Nanobody designs against a bacterial DUF1330 protein

The target was a bacterial DUF1330 domain-containing protein, or possibly one domain of it. The site spanned a helix, neighboring strands and their loops.

Target sequence: MAAYVIGIVRIRDPERYMQEYVPLSGPSVEQYGGRFLARGGAHEVLEGDLGADRVVIIEFDDVEAAQRWWSSPEYEAAKAKRRGASEANFFLVEGVSKLG

Starting nanobody: QVQLVESGGGLVQAGGSLRLSCAASGYTYGINIMGWYRQAPGKERELVAGINLYNGRTYYADSVKGRFTISRDNAKNTVYLQMNSLKPEDTAVYYCAAMQDGGLLGLYWGQGTQVTVSS

Predicted complex (target, then binder):
């Protein structure tokens, strides 16, 4: 079953985020077989208060692939650049089975 | 393109106040964060304050907390920086910045406005 990594990101330093983190995080996702389904596109809160500046959704073939990426040296390097430039909640959600 | 127009800089004595304004114009769809950076001579540019235009979340550098307040007027796509209790160390060129999402991810800069705080 597919797995989804969802990032709820609050920016603290837009310049550092854009110049240091983004150039590393994108390639790391691709290297580990991830696919961006959303990457900071416009979002609208339909109910509640999300408190986000950016929403990221990444699809992986399965939970193990997502976990390998999350703990990979490539993403750890990107994560180090994100420290101090943003606050984030990241979580991993297992997808539903496709019937048919 | 987004254009950012700053105003309100100038010369002020220590302890005084200034209010900076930054208005965004042009294609402003998807601007989610606006804020201020500053650069003093011989130093790297540093974040001063930022505000999320959708939910009002604010952030401040430690050096300005309690003295500076960022605010927004979304109807005008404008942010303000109220600078109180100014110190000579606040002397810098202040730059407005805007982060756009909406699929046109970008970071845009104003031309800067000089703030000089004399003893």
């Amino acid at each position: 079953m597919a797995a989804y990594v969802i990032g709820i990101v609050r920016i603290r330093d837009p310049e550092r985020y854009m110049q240091e983190y983004v150039p590393l995080s994108g390639p790391s996702v691709e290297q580990y077989g991830g696919r961006f389904l959303a990457r900071g596109g416009a979002h609208e809160v339909l109910e509640g208060d999300l408190g986000a500046d950016r929403v990221v959704i990444i699809e992986f073939d399965d939970v193990e692939a997502a976990q390998r990426w999350w703990s990979s040296p490539e993403y750890e390097a990107a994560k180090a650049k994100r420290r101090g430039a943003s606050e984030a909640n990241f979580f991993l959600v297992e997808g539903v089975s496709k019937l048919g | 393109q987004v254009q950012l127009v700053e105003s309100g800089g100038g010369l002020v004595q220590a302890g005084g106040s200034l209010r900076l304004s930054c208005a965004a114009s042009g294609y402003t769809y998807g601007i989610n964060i606006m804020g201020w950076y500053r650069q003093a001579p011989g130093k790297e540019r540093e974040l001063v304050a930022g505000i999320n235009l959708y939910n009002g979340r604010t952030y401040y550098a430690d050096s300005v907390k309690g003295r500076f307040t960022i605010s927004r007027d979304n109807a005008k796509n404008t942010v303000y920086l109220q600078m109180n209790s100014l110190k000579p160390e606040d002397t810098a060129v202040y730059y407005c910045a805007a982060m756009q999402d909406g699929g046109l991810l970008g970071l845009y800069w104003g031309q800067g406005t000089q703030v000089t705080v004399s003893s």

Residues are numbered sequentially along each chain, without an antibody numbering scheme. All structures and binding outcomes here were computed, and none was measured.

On the target, the helix presented Pro14, Glu15 and Met18, and the strands Arg10, Ile11, Arg39, Asp53 and Arg54. The starting binder met the helix with CDR3 and framework residues, while CDR1 and CDR2 gathered around target Asp53. Every swap was made in the binder, on the best design so far.

Trial 1 put arginine in place of Asn52, glutamine in place of Asn55 and methionine in place of Leu107. The variant was predicted to bind more weakly than the starting design. Asn52 had hydrogen-bonded to target Asp53, and Leu107 had rested against target Pro14 and Glu15. No reliable pose emerged to show which swap mattered.

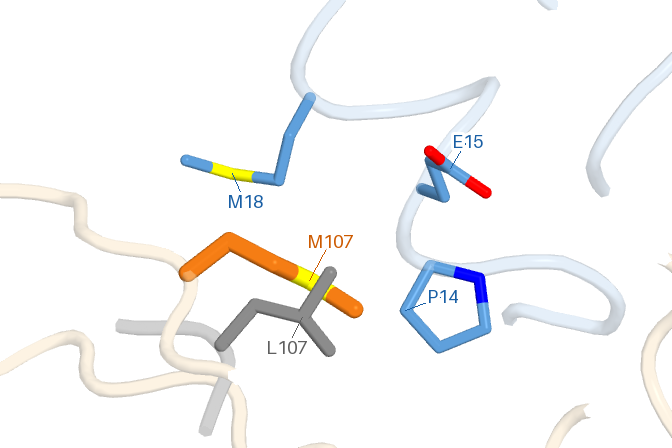
Methionine in place of binder Leu107 near target Pro14, Glu15 and Met18, with the old side chain gray, the new one orange and target residues blue. Here and below, any dashes link polar atoms that lie close in one sampled model; the text follows the consensus of the predictions, so the two can differ.

Trial 2 placed leucine at Met99, lysine at Gln100 and isoleucine at Leu105, and the complex was predicted to form less readily. Of these CDR3 residues, only Met99 had been well engaged, lying against target Ile11, Pro14, Met18 and Arg54. A branched leucine may have fitted there less well than flexible methionine, but the pose was too uncertain to tell.

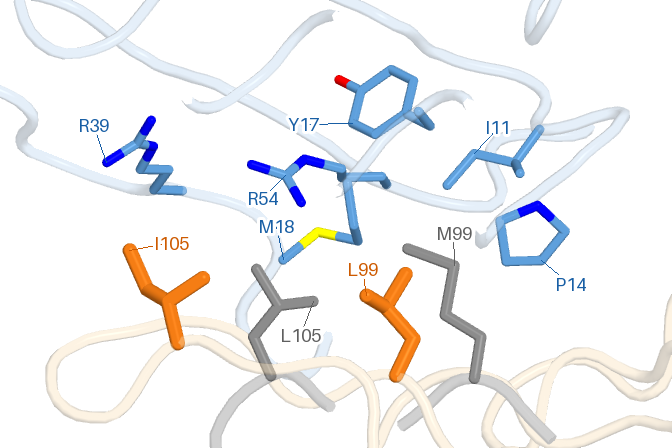
Leucine in place of Met99 and isoleucine in place of Leu105, with target Ile11, Pro14, Met18 and Arg54.

In trial 3, arginine in place of Asn52, threonine in place of Arg57 and glutamate in place of Tyr59 seemed to do nothing for predicted binding. The binder's Arg52 formed a salt bridge with target Asp53, and its Glu59 another with target Arg12. However, Arg52 sat near the like charge of target Arg10, and binder Met99 lost target Met18 and Arg54. Gains and losses may have cancelled.

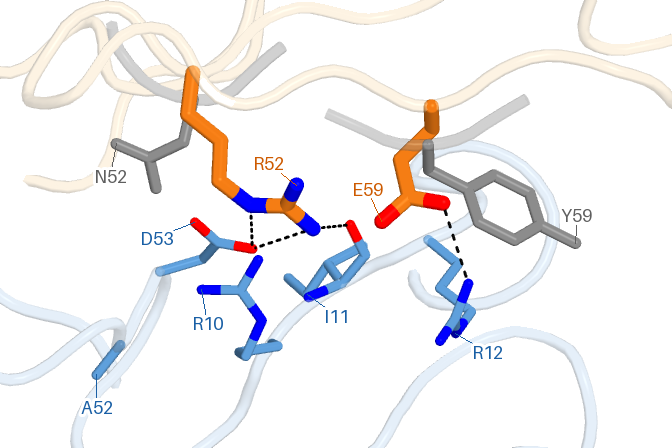
Arginine in place of Asn52 and glutamate in place of Tyr59, with target Arg10, Arg12 and Asp53.

Trial 4 introduced valine in place of Ile33, lysine in place of Arg57 and alanine in place of Gly102. Predicted engagement of the target waned sharply, leaving no dependable pose. Ile33, in CDR1, had lain against target Ile11 and Asp53, and Arg57 against target Arg10 and Gly51. Shortening either could have cost packing, and alanine might have crowded the spot where Gly102 skimmed target Gly40 and Gly41.

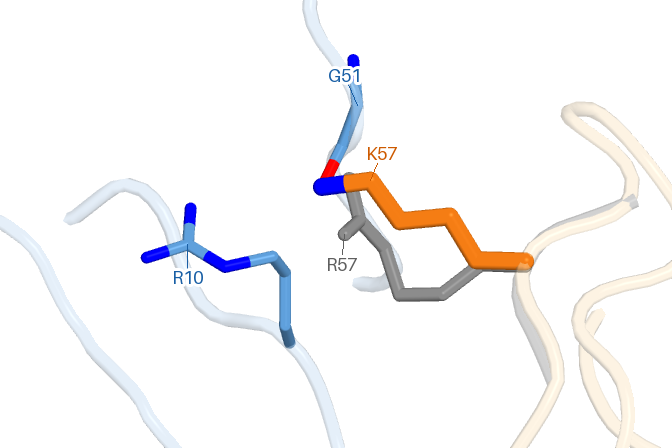
Lysine in place of Arg57 near target Arg10 and Gly51, with the variant laid onto the earlier design's pose.

With alanine in place of Asn32 and serine in place of both Arg57 and Gly102 in trial 5, binding was expected to weaken greatly. Alanine could not supply Asn32's side-chain hydrogen bond to the backbone of target Asp53. This was another heavy loss involving binder Gly102, although the companion swaps and an unresolved pose left the cause open.

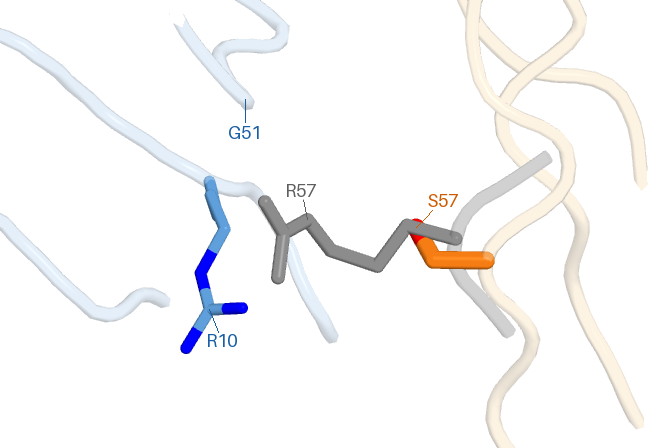
Serine in place of Arg57, with target Arg10 and Gly51.

Trial 6 tried serine in place of Asn52 and arginine in place of Asn55. The variant and the starting design were predicted to bind about equally. Serine kept the hydrogen bond to target Asp53, suggesting that another small polar residue could do that job. Arg55 reached target Asp49, and binder Asp101 paired with target Arg54, but these salt bridges brought no net benefit.

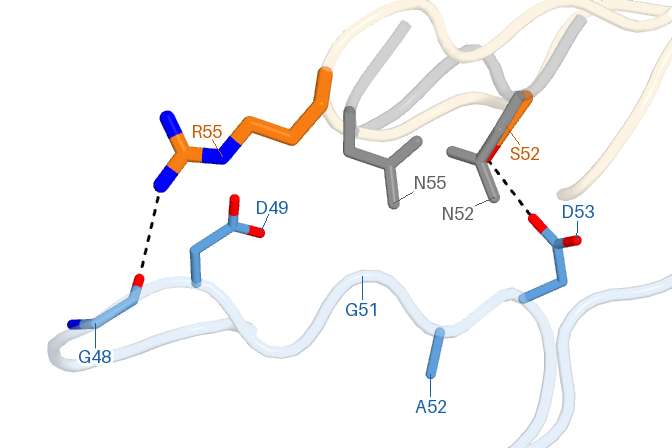
Arginine in place of Asn55 and serine in place of Asn52, with target Asp49 and Asp53.

Upon swapping in asparagine for Tyr29 and lysine for Leu107 in trial 7, the modelled complex formed far less readily. Tyr29 had only grazed target Ala42, whereas Leu107 had covered target Pro14 and Glu15. Lysine might seem a natural partner for that glutamate, but losing nonpolar cover on the helix was a plausible cost. No trustworthy pose was available to confirm it.

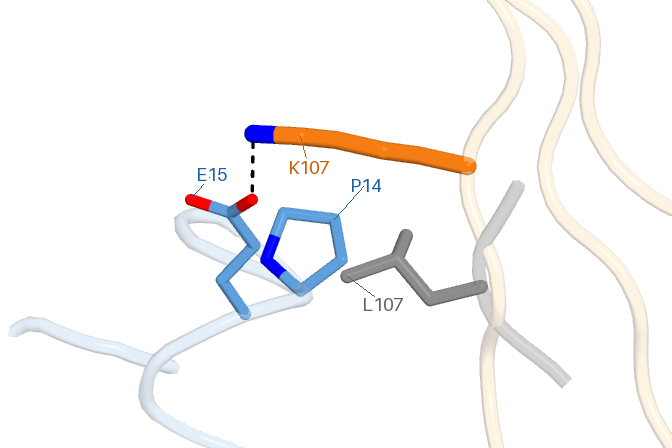
Lysine in place of Leu107, with target Pro14 and Glu15.

In trial 8, lysine in place of Arg57, serine in place of Asp101 and glutamate in place of Gly106 seemed to hurt predicted binding. Asp101 had sat against target Gly40 and Gly41, and Gly106 just beside target Met18, where a charged side chain might have been awkward. The variant could not be placed with confidence, so this remained conjecture.

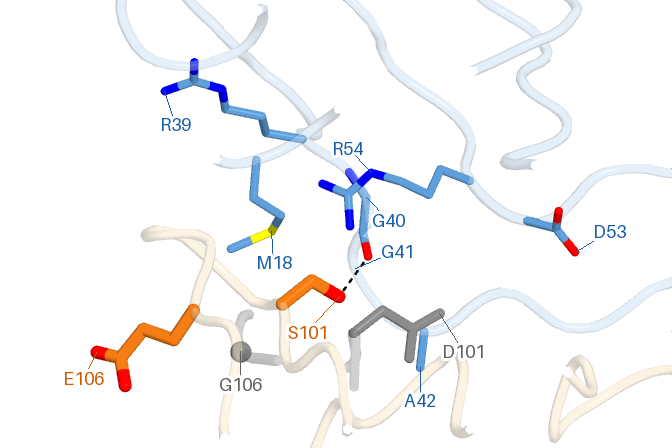
Serine in place of Asp101 and glutamate in place of Gly106, with target Met18, Gly40 and Gly41.

Trial 9 tested glutamine in place of Asn55 alone, and predicted engagement persisted essentially unchanged. The longer amide reached target Gly51 and hydrogen-bonded to the backbone of target Ala52, both of which asparagine had only brushed. Binder Asp101 again paired with target Arg54. The loss in trial 1 therefore probably involved its other swaps.

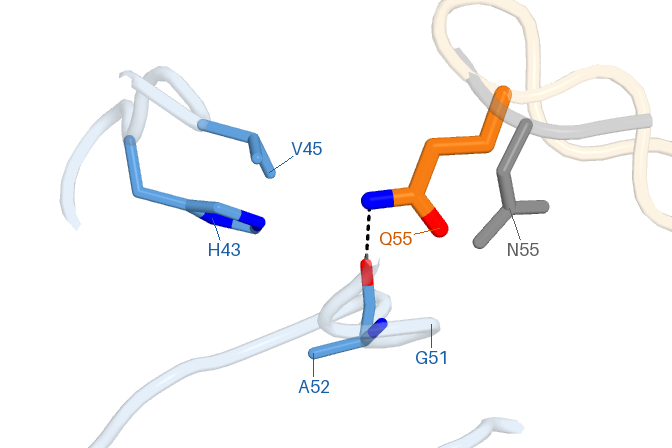
Glutamine in place of Asn55, with target Gly51 and Ala52.

With phenylalanine in place of Leu107 in trial 10, binding was expected to improve greatly. The ring kept leucine's contacts with target Pro14 and Glu15 and extended to Met18, so broader nonpolar cover of the helix was the likely reason. Binder Gly102 also gained a backbone-to-backbone hydrogen bond with target Arg39, although the salt bridge from binder Arg45 to target Glu15 was lost. This became the best design so far.

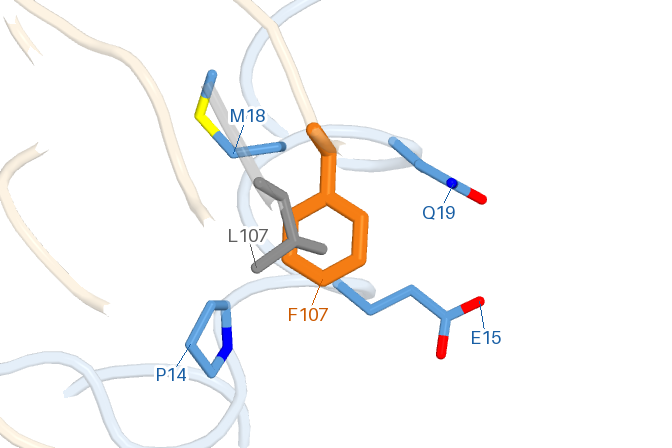
Phenylalanine in place of Leu107, with target Pro14, Glu15, Met18 and Gln19.

Trial 11 added threonine in place of Tyr59 and glutamine in place of Leu105. The variant was predicted to bind more tightly than the best design so far, and both swaps were kept. Glutamine retained leucine's packing on target Met18 and Arg39, reached Val22 and hydrogen-bonded to Arg39, apparently suiting a spot that was part greasy and part polar. Threonine gave up tyrosine's contacts with target Arg12 and Pro14, while binder Arg45 regained its salt bridge. Neither swap was tested alone.

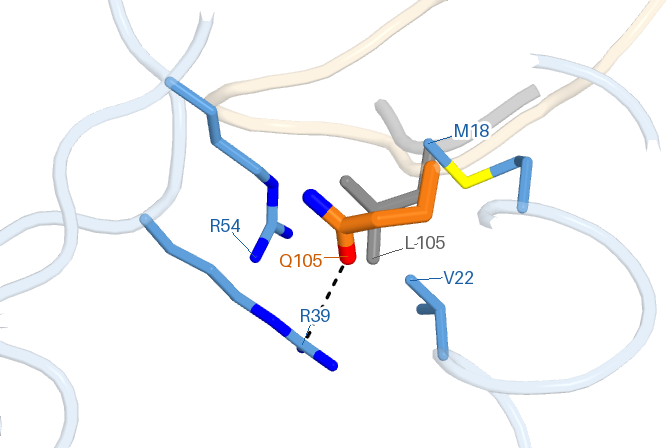
Glutamine in place of Leu105, with target Met18, Val22 and Arg39.

Trial 12 put threonine in place of Asn52, asparagine in place of Arg57 and phenylalanine in place of Met99, and the complex was predicted to form much less readily. Threonine kept the hydrogen bond to target Asp53, but Asn57 lost the packing on target Arg10 and the salt bridge to Asp53 that arginine had by then acquired. Phe99 added target Tyr17 to methionine's contacts, yet binder Gln105 came away from target Val22 and Arg39. The bulkier ring may have displaced CDR3.

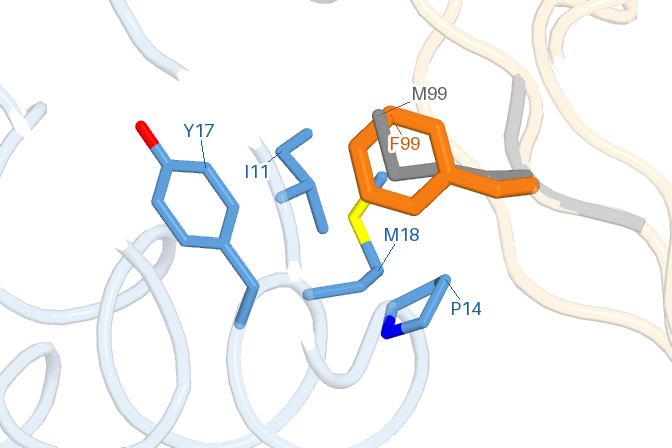
Phenylalanine in place of Met99, with target Ile11, Pro14, Tyr17 and Met18.

In trial 13, leucine in place of both Ile33 and Phe107, with glutamate in place of Asp101, seemed to hurt predicted binding. Leu33 no longer touched target Pro14, and Leu107 fell short of target Met18. Glu101 shifted toward target Gly41 and Ala42, without aspartate's salt bridge to target Arg54. Undoing the swap from trial 10 probably contributed to the loss.

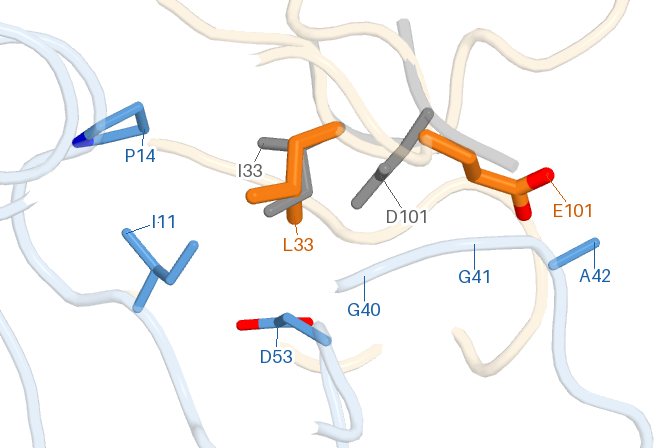
Glutamate in place of Asp101 and leucine in place of Ile33 near target Ile11, Pro14, Gly41 and Asp53, with the old binder laid onto the new pose.

Trial 14 introduced tyrosine in place of Ile33 and arginine in place of Phe107. Predicted engagement waned steeply, and no credible pose was found. Both original residues had packed against target Pro14. Tyrosine may have been too large beside target Ile11, and arginine, like the earlier lysine, may have been a poor substitute for a hydrophobic side chain on the helix.

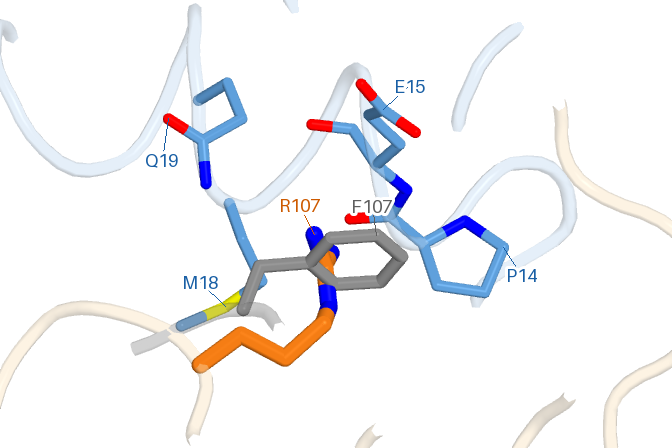
Arginine in place of Phe107, with target Pro14, Glu15, Met18 and Gln19.

With arginine in place of Tyr54, methionine in place of Arg57 and glutamate in place of Gly103 in trial 15, binding was expected to improve, and all three were carried forward. Met57 gave up the salt bridge to target Asp53 but lay along target Arg10, Gly51 and Ala52. Binder Thr59 and the backbone of Thr58 gained hydrogen bonds to that Arg10, perhaps helped by a neighbor that was still long but no longer positive. The binder's new Arg54 touched target Ala42 as tyrosine had, and Glu103 made no lasting contact. The credit could not be divided.

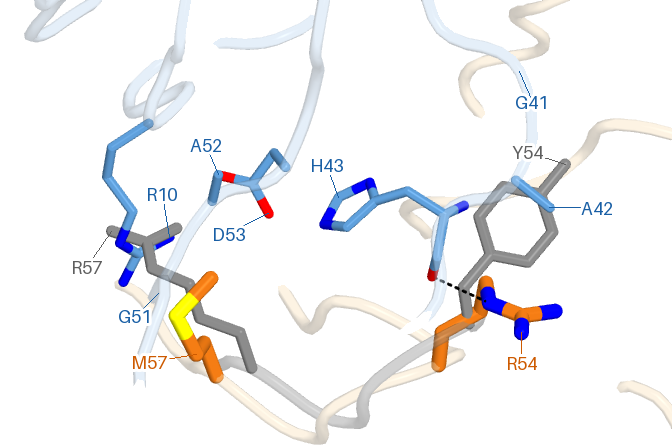
Methionine in place of Arg57 and arginine in place of Tyr54, with target Arg10, Ala42, Gly51 and Ala52.

Trial 16 tried histidine in place of Thr58 and glutamate in place of Asp101. The variant was predicted to bind far more weakly than the best design so far. His58 kept the backbone hydrogen bond to target Arg10, but Glu101 again failed to pair with target Arg54. Binder Gly102 and Gln105 also lost hydrogen bonds to target Arg39, suggesting that the longer acid unsettled CDR3, though histidine could not be ruled out.

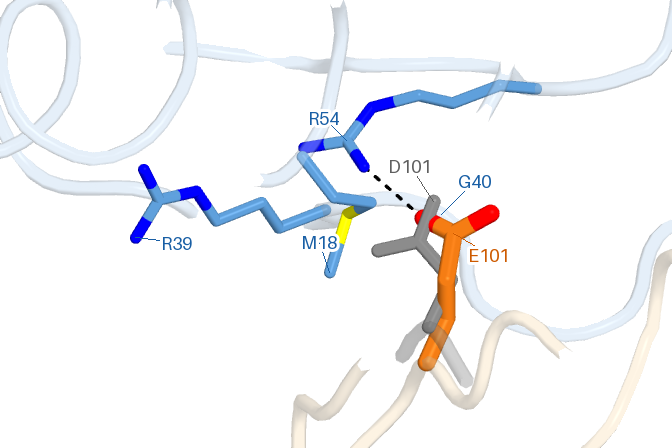
Glutamate in place of Asp101, with target Met18, Arg39, Gly40 and Arg54.

The best design overall came from trial 15, carrying Arg54, Met57, Thr59, Glu103, Gln105 and Phe107. It was predicted to bind far better than the start, with a confidently modelled interface.

Final nanobody: QVQLVESGGGLVQAGGSLRLSCAASGYTYGINIMGWYRQAPGKERELVAGINLRNGMTTYADSVKGRFTISRDNAKNTVYLQMNSLKPEDTAVYYCAAMQDGELQGFYWGQGTQVTVSS

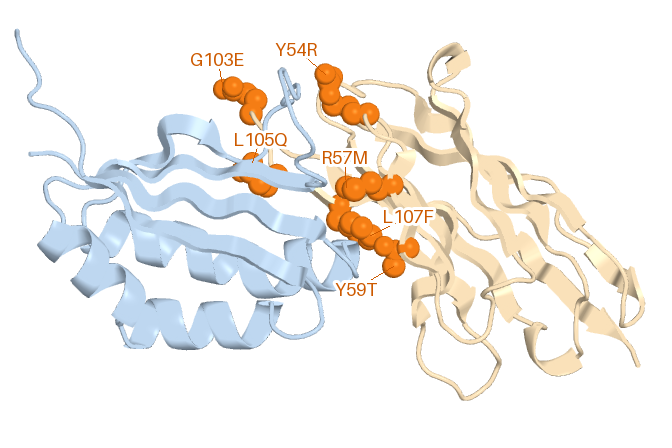
The whole final complex, with the target pale blue, the binder pale orange and side chains that differ from the start as orange spheres.

Above all, the predictions favored an aromatic ring at binder position 107, covering target Pro14, Glu15, Met18 and Gln19. This was the only gain traced to a single swap. Binder Ile33 and Met99 supplied hydrophobic packing on target Ile11 and Pro14, and framework Tyr37, Arg45 and Trp109 met target Glu15.

On less direct evidence, they favored a short acid at binder position 101 for target Arg54, and glycine at 102 and glutamine at 105 for target Arg39. In CDR2, the preferred arrangement had a small polar residue at 52 for target Asp53, with a long neutral side chain at 57 and threonine at 59 beside target Arg10.

The predictions disfavored variants with a positive charge at binder position 107, glutamate at 101, or replacements at 33, 99 or 102, although each was tested only alongside other swaps. New salt bridges alone were no guarantee of better predicted binding.